Researcher: One aspartate on a helix of the target, an ACB domain-containing protein from a viral metagenome, meets both CDR1 and CDR3 of our nanobody.

The target sequence is: MELNLEQQFQDYVALIKTKDPLPSDSDLLILYGLYKQSTQGDCNTPQPWSIQLAARARWDAWYKNYGMDRNVAMEKYIEKVNELMDEQNGGQ

The starting nanobody is: QVQLQESGGGLVQAGGSLRLSCAASGNPLGDRLVGWYRQAPGKEREFVAAIYSDGKLVYADSVKGRFTISRDNAKNTVYLQMNSLKPEDTAVYYCASVLYGYWGQGTQVTVSS

Predicted starting complex, target first:
């Protein structure tokens, strides 16, 4: 794992917190899943019950990235944040 | 700044029906995980039903077959159709934007026997 990628990833984690308006629920879940894959690797906990809504939605978003390389997850996270910040600034 | 407002509560006889509405001002509900919860006096708040952004539905066992959650994106509103109401359904009903933890003020539902 390159030091520059890790630092860039952490900078982007901080950057998305400044977004106004906050991300949609689907974008929030995409970012959550990539964040967990980037920081903890493959999902390794039991799936929560469906009525545990937030925990289940977050777990499912993490599990969707199963098998993804951690550096690839960091790169995809950074890309997603750039897309969302571009929407805030009026797009491309 | 999502603001949620429940409506449609009231007094109804057992066996009757009510439709609750959860309307958002400003931002759309169409891409949100919306849940209905209820709290009876002296009890903890409990899950009732939810609708995911992709349309997936989840119900508590106690309401399956009697309650239906739905979404009308044109009106930016989520509904809870409550049929075959029972006295144990008496509670304040809340809607929530679940992933951000934002709650409405609640609407009272009272089911008389």
């Amino acid at each position: 794992m390159e030091l520059n990628l890790e630092q860039q990833f952490q900078d982007y984690v901080a950057l998305i917190k400044t977004k106004d308006p906050l991300p949609s629920d689907s974008d929030l879940l995409i970012l959550y899943g990539l964040y967990k894959q980037s920081t903890q690797g493959d999902c390794n906990t039991p799936q929560p019950w469906s009525i545990q809504l937030a925990a289940r939605a977050r777990w499912d978003a993490w599990y969707k990235n199963y098998g993804m390389d951690r550096n690839v997850a960091m790169e995809k996270y950074i890309e997603k944040v750039n897309e969302l910040m571009d929407e805030q600034n009026g797009g491309q | 700044q999502v603001q949620l407002q429940e409506s449609g509560g009231g007094l109804v006889q057992a066996g009757g029906s009510l439709r609750l509405s959860c309307a958002a001002s400003g931002n759309p509900l169409g891409d949100r995980l919306v849940g209905w919860y209820r709290q009876a006096p002296g009890k903890e708040r409990e899950f009732v039903a939810a609708i995911y952004s992709d349309g997936k539905l989840v119900y508590a066992d106690s309401v399956k077959g009697r309650f239906t959650i739905s979404r009308d994106n044109a009106k930016n509103t989520v509904y809870l159709q409550m049929n075959s109401l029972k006295p144990e359904d008496t509670a304040v009903y809340y809607c929530a934007s679940v992933l951000y933890g934002y709650w409405g003020q609640g609407t009272q539902v009272t089911v008389s026997s």

Modeller: That is the target's Asp25. It forms a salt bridge with the binder's Arg32 and hydrogen bonds with the backbone of binder residues 31 and 33. Numbering is sequential along each chain, not by an antibody scheme. Every structure and binding effect here is computed rather than measured. Each candidate is compared with the parent sequence, the best design up to that point.

Researcher: What does Leu99 to Phe do in the binder's CDR3?

Modeller: It is predicted to weaken binding greatly. Leucine rests against the target's Asp25, Leu29 and Ala54, and its backbone hydrogen bonds to Arg58. Phenylalanine yields no reliable model of the complex, so poor fit of the ring is only a guess.

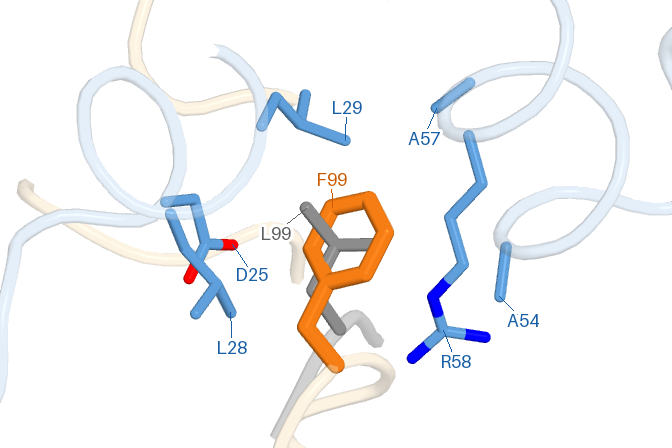
Leu99 to Phe near the target's Asp25, Leu29, Ala54 and Arg58, with the old side chain gray, the new one orange and target residues blue. In every panel, a dashed line is a polar contact in that particular model; the text follows the consensus of the predictions, so the two can differ.

Researcher: And Leu99 to Arg?

Modeller: This candidate comes out far behind in the prediction, again without a trustworthy placement. A long, charged side chain plausibly suits neither the target's nonpolar Leu29 and Ala54 nor its positive Arg58.

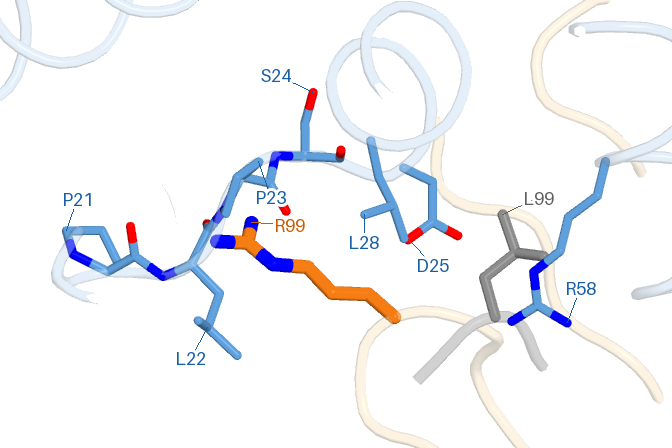
Leu99 to Arg, laid onto the earlier design's pose, with the target's Asp25, Leu28 and Arg58.

Researcher: How about Tyr52 to Val in CDR2?

Modeller: It is predicted to be strongly deleterious. The tyrosine only grazes the target's Ser50, Leu53, Arg56 and Ala57, yet with valine the binder's position becomes uncertain. Such light contacts do not explain the loss, though the ring might support the loop's shape.

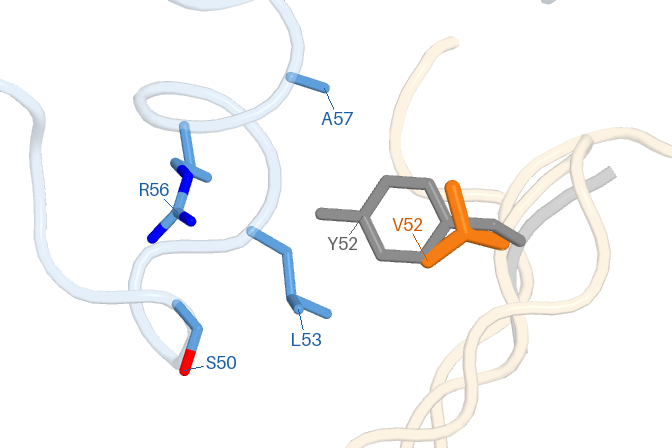
Tyr52 to Val, laid onto the earlier design's pose, with the target's Ser50, Leu53, Arg56 and Ala57.

Researcher: What happens with Val98 to Ala in CDR3?

Modeller: That is predicted to be neutral. Valine touches the target's Leu53 and Ala54, while alanine reaches only Leu53. The binder's Leu99 gains contact with the target's Arg58, which may compensate. Val98 stays.

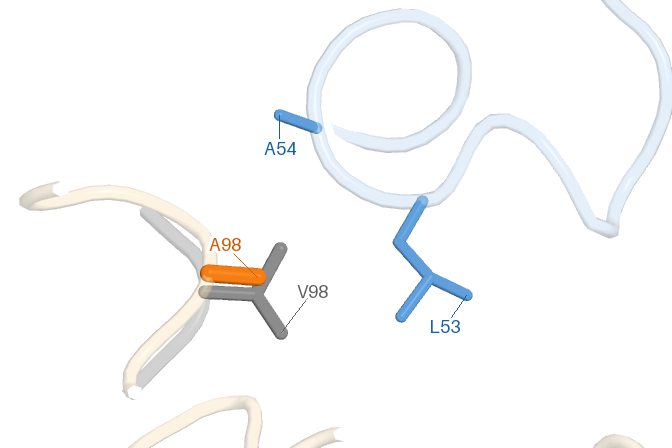
Val98 to Ala beside the target's Leu53 and Ala54.

Researcher: And Leu33 to Ile in CDR1?

Modeller: The replacement is predicted to strengthen binding, and it enters the parent sequence. The backbone hydrogen bond to the target's Asp25 persists. Contact with the target's Leu53 is lost, but the binder's Leu99 now reaches the target's Leu28. Isoleucine is equally hydrophobic but branches nearer the backbone, which may let CDR3 settle differently.

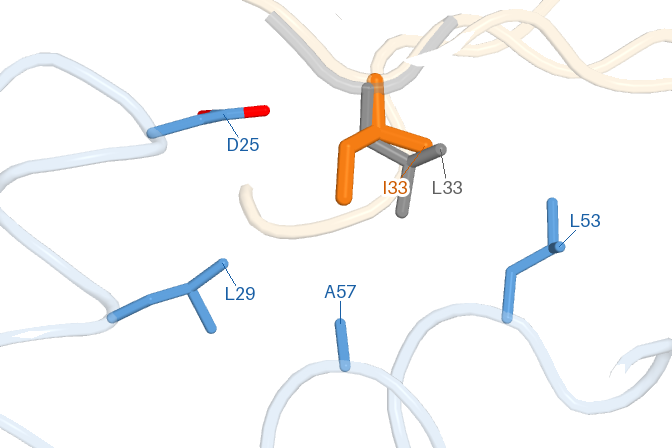
Leu33 to Ile with the target's Asp25, Leu29, Leu53 and Ala57.

Researcher: What about the binder's Ser53 to Phe, in CDR2?

Modeller: It is predicted to boost binding greatly, so Phe53 is carried forward. Serine makes no lasting contact with the target, whereas the ring lies against its Asp25, Ser26 and Leu29. The likely benefit is that a large nonpolar side chain covers helix surface that serine leaves open.

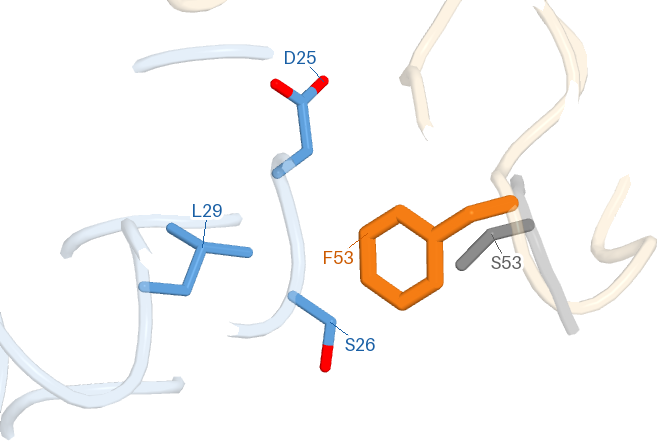
Ser53 to Phe with the target's Asp25, Ser26 and Leu29.

Researcher: How does Leu99 to Tyr fare?

Modeller: It comes out far behind in the prediction. Tyrosine keeps leucine's contacts with the target's Asp25, Leu28 and Leu29 and leans on Arg58, but loses Ala54 and the backbone hydrogen bond to Arg58. The bulky ring may push the backbone out of bonding position.

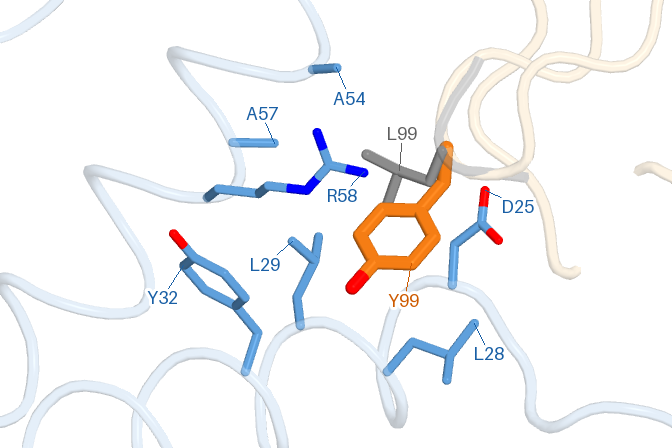
Leu99 to Tyr among the target's Asp25, Leu28, Leu29, Tyr32, Ala54 and Arg58.

Researcher: And Asp31 to Thr in CDR1?

Modeller: Predicted binding is essentially unchanged, and Asp31 remains. Both residues touch the target's Ser24 and hydrogen bond to its Asp25, backbone to backbone. That bond needs no particular side chain, and the negative charge appears dispensable.

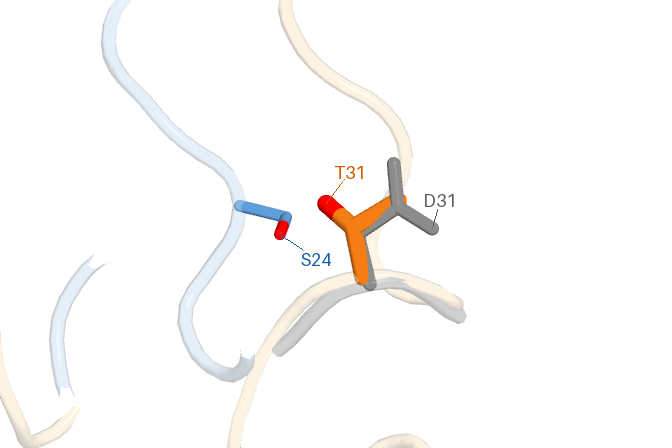
Asp31 to Thr beside the target's Ser24.

Researcher: What does Ile33 to Asn do?

Modeller: It is predicted to diminish binding sharply. The backbone bond to the target's Asp25 survives, but the binder's Val58 loses contact with the target's Ile51. A polar amide probably sits poorly where leucine and isoleucine are accommodated, unsettling the neighbouring packing.

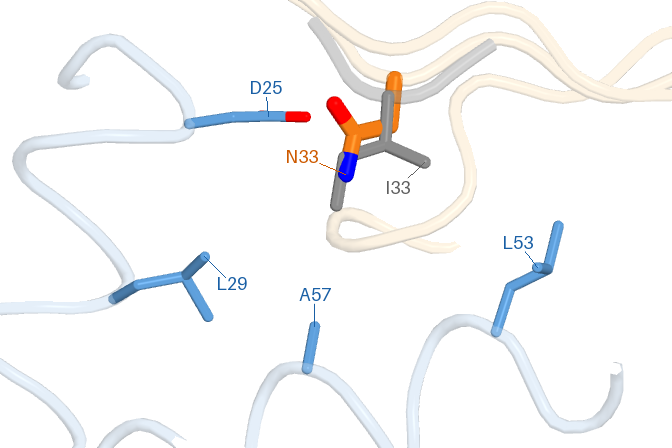
Ile33 to Asn with the target's Asp25, Leu29, Leu53 and Ala57.

Researcher: How about Leu99 to Asn?

Modeller: That is predicted to be highly deleterious. Asparagine still touches the target's Asp25 and Leu28, but gives up Leu29, Ala54 and the backbone bond to Arg58. It roughly resembles leucine in shape, which suggests that nonpolar character matters here too.

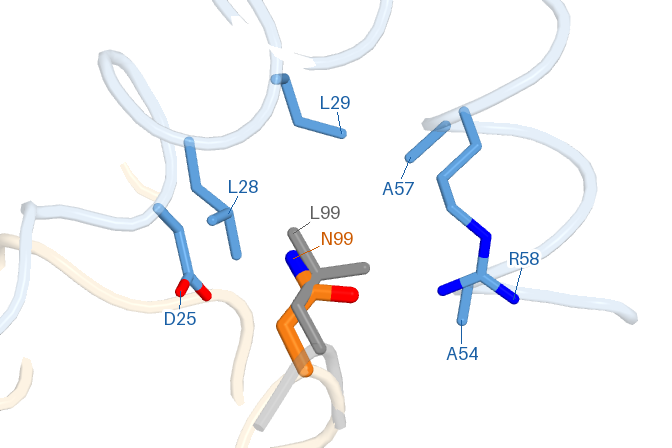
Leu99 to Asn among the target's Asp25, Leu28, Leu29, Ala54 and Arg58.

Researcher: And the binder's Phe53 to Asp?

Modeller: The prediction puts it far behind. The ring's cover over the target's Asp25, Ser26 and Leu29 shrinks to a faint touch on Ser26. Like serine, aspartate seems too small and polar for this patch, and its charge may also be repelled by Asp25.

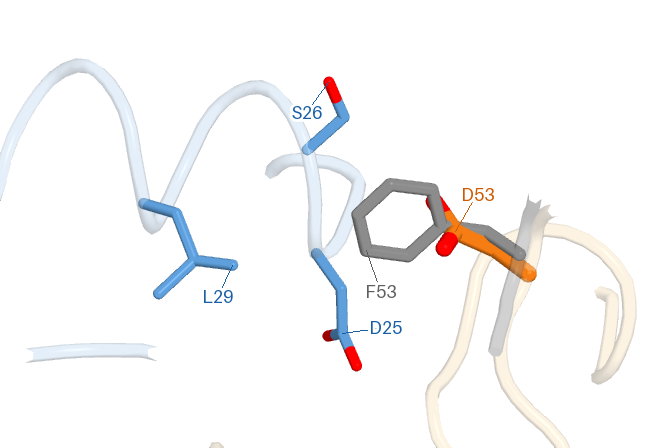
Phe53 to Asp with the target's Asp25, Ser26 and Leu29.

Researcher: What about Asp31 to Ser?

Modeller: It is predicted to be neutral and is not adopted. Serine drops the contact with the target's Ser24 but preserves the backbone bond with Asp25. Together with the threonine result, this suggests the position contributes mainly through its backbone.

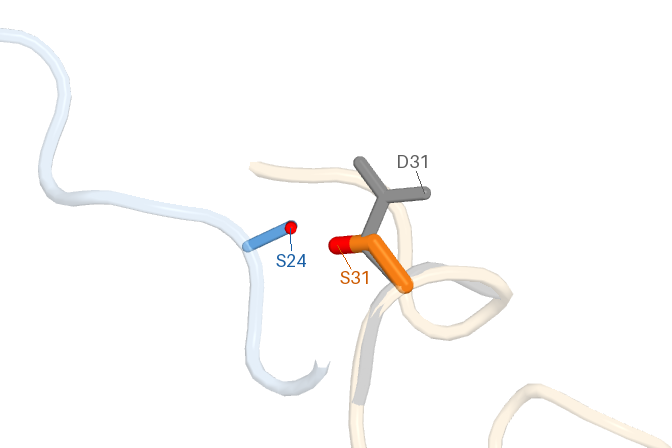
Asp31 to Ser beside the target's Ser24.

Researcher: How does Ala50 to Gly in CDR2 fare?

Modeller: It comes out ahead in the prediction and joins the parent sequence. Alanine presses against the target's Leu53, which glycine only brushes, but the binder's Ile33 now makes contact with that leucine. Removing the methyl group may give Leu53 room to settle against a larger hydrophobic partner.

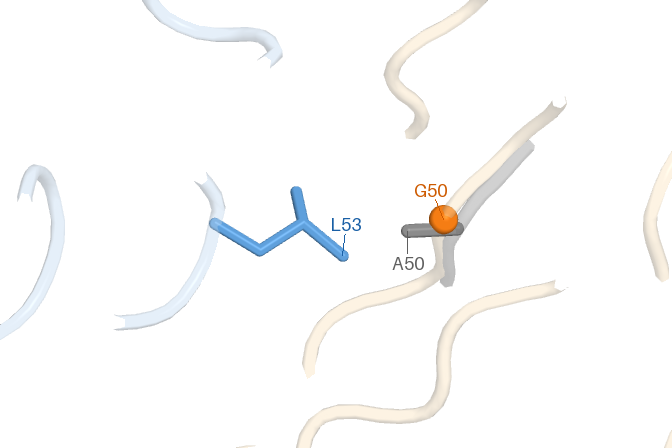
Ala50 to Gly beside the target's Leu53.

Researcher: And Tyr59 to His, also in CDR2?

Modeller: The prediction shows no real difference, so Tyr59 stays. Either residue only skims the target's Ile51, and the position seems too peripheral for this replacement to matter.

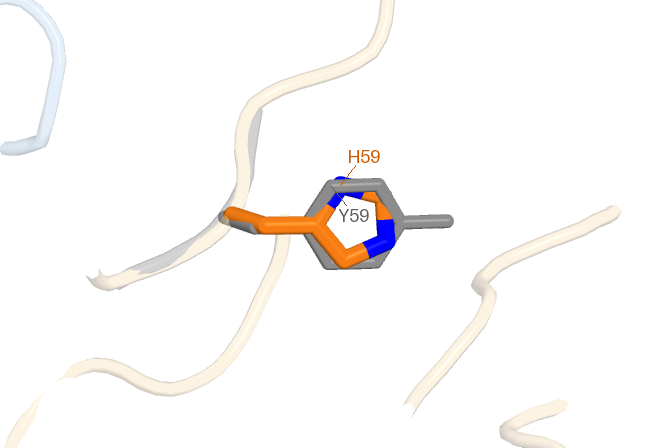
Tyr59 to His, with no target residue close enough to be drawn.

Researcher: What does Leu99 to Phe do in the current parent sequence?

Modeller: It is predicted to weaken binding, plainly though less severely than in the starting design. This time the complex can be modelled. Like leucine in this parent, phenylalanine touches the target's Asp25, Leu28, Leu29, Ala54 and Arg58, but the backbone hydrogen bond to Arg58 disappears. As with tyrosine, the ring seems to fit at that bond's expense.

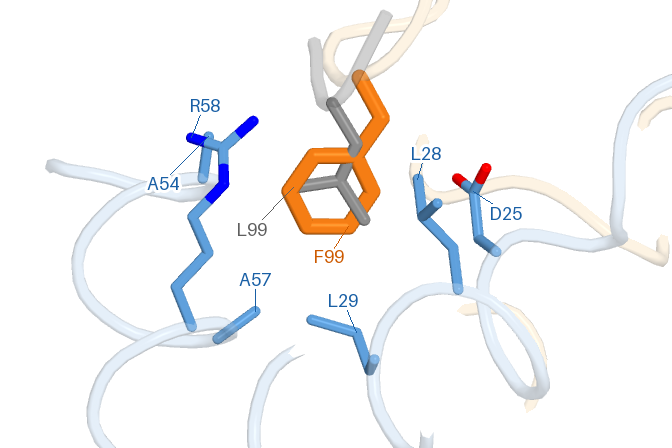
Leu99 to Phe among the target's Asp25, Leu28, Leu29, Ala54 and Arg58.

Researcher: How about Tyr100 to Phe in CDR3?

Modeller: The candidate comes out level in the prediction, and Tyr100 is retained. The ring still lies against the target's Leu22 and Leu28. The hydrogen bond to the target's Pro23 backbone goes with the hydroxyl, and the binder's Leu99 loses contact with Leu28. Neither loss appears costly, so the ring probably does most of the work.

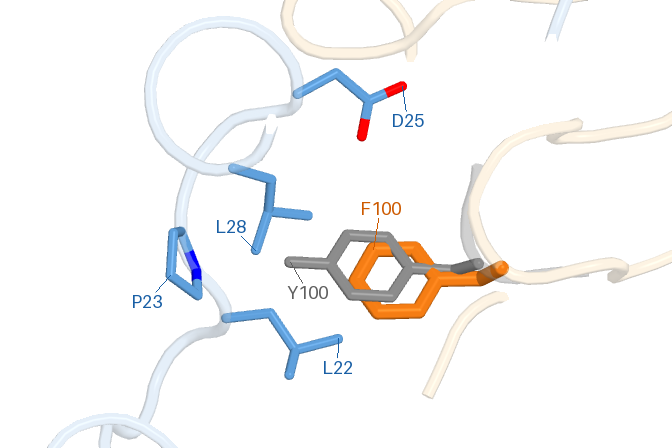
Tyr100 to Phe with the target's Leu22, Pro23, Asp25 and Leu28.

Researcher: And Leu99 to Ala?

Modeller: It is predicted to diminish binding. Alanine keeps the backbone bond to the target's Arg58 but loses all of leucine's packing against Asp25, Leu28, Leu29, Ala54 and Arg58. This complements the phenylalanine result: neither the bond nor the packing seems sufficient alone.

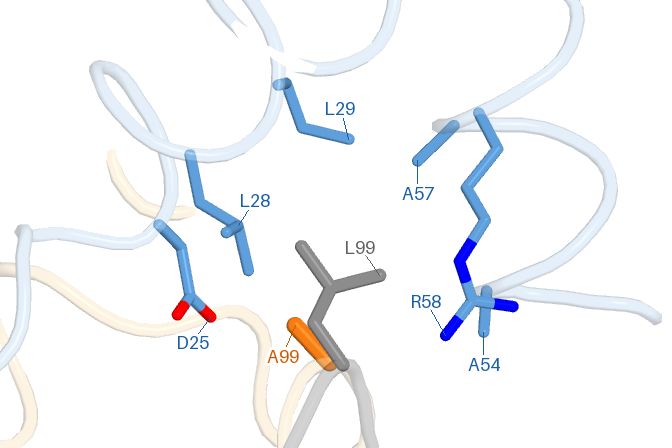
Leu99 to Ala among the target's Asp25, Leu28, Leu29, Ala54 and Arg58.

Researcher: What happens with Tyr102 to Trp in CDR3?

Modeller: It is predicted to be neutral, so Tyr102 stays. The larger ring turns a glancing touch on the target's Leu22 into proper contact, but extra packing at this edge brings no evident gain.

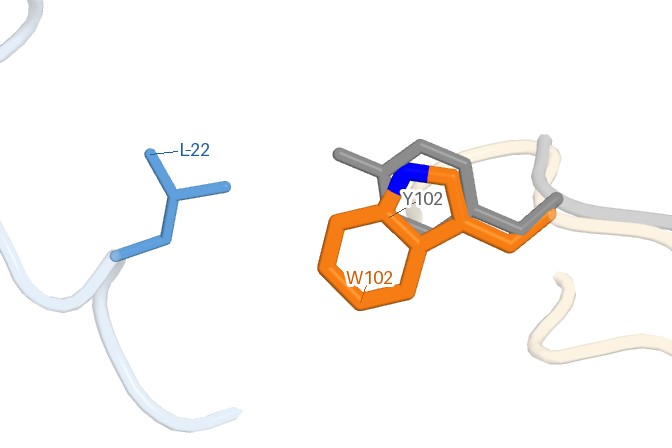
Tyr102 to Trp beside the target's Leu22.

Researcher: Which design is best overall?

Modeller: The one combining Leu33 to Ile, Ser53 to Phe and Ala50 to Gly. It comes out far ahead of the start in the prediction, with a confidently modelled interface.

Its sequence is: QVQLQESGGGLVQAGGSLRLSCAASGNPLGDRIVGWYRQAPGKEREFVAGIYFDGKLVYADSVKGRFTISRDNAKNTVYLQMNSLKPEDTAVYYCASVLYGYWGQGTQVTVSS

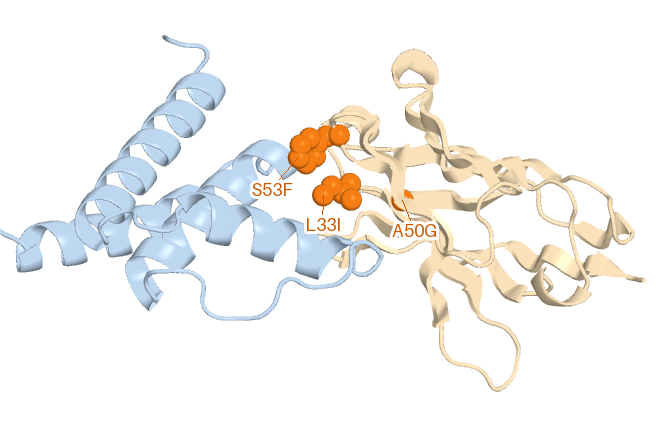
The whole final complex, with the target pale blue, the binder pale orange and the side chains that differ from the start as orange spheres.

Researcher: So what does this target want from a binder?

Modeller: The predictions favor close nonpolar packing around a set of backbone hydrogen bonds. The target's Asp25 is held by the backbone of binder residues 31 and 33 and by Arg32, whose salt bridge no replacement tests. Binder position 53 favors a large hydrophobic side chain, here phenylalanine, over the target's Asp25, Ser26 and Leu29. Position 99 favors leucine, which fills the space between the target's Leu28, Leu29 and Ala54 while keeping its backbone bond to Arg58.

The target's Leu53 is surrounded by the binder's hydrophobic Ile33, Phe47, Val58 and Val98, with Gly50 apparently leaving it room. The binder's Tyr52, which meets the target's Ala57 in the final model, is worth keeping, and either tyrosine or phenylalanine serves at position 100 against the target's Leu22 and Leu28. Binder positions 31, 59, 98 and 102 tolerate the replacements tried without gaining from them.

The predictions argue against asparagine at binder position 33, valine at 52, small polar or acidic residues at 53, and aromatic, polar, charged or very small side chains at 99.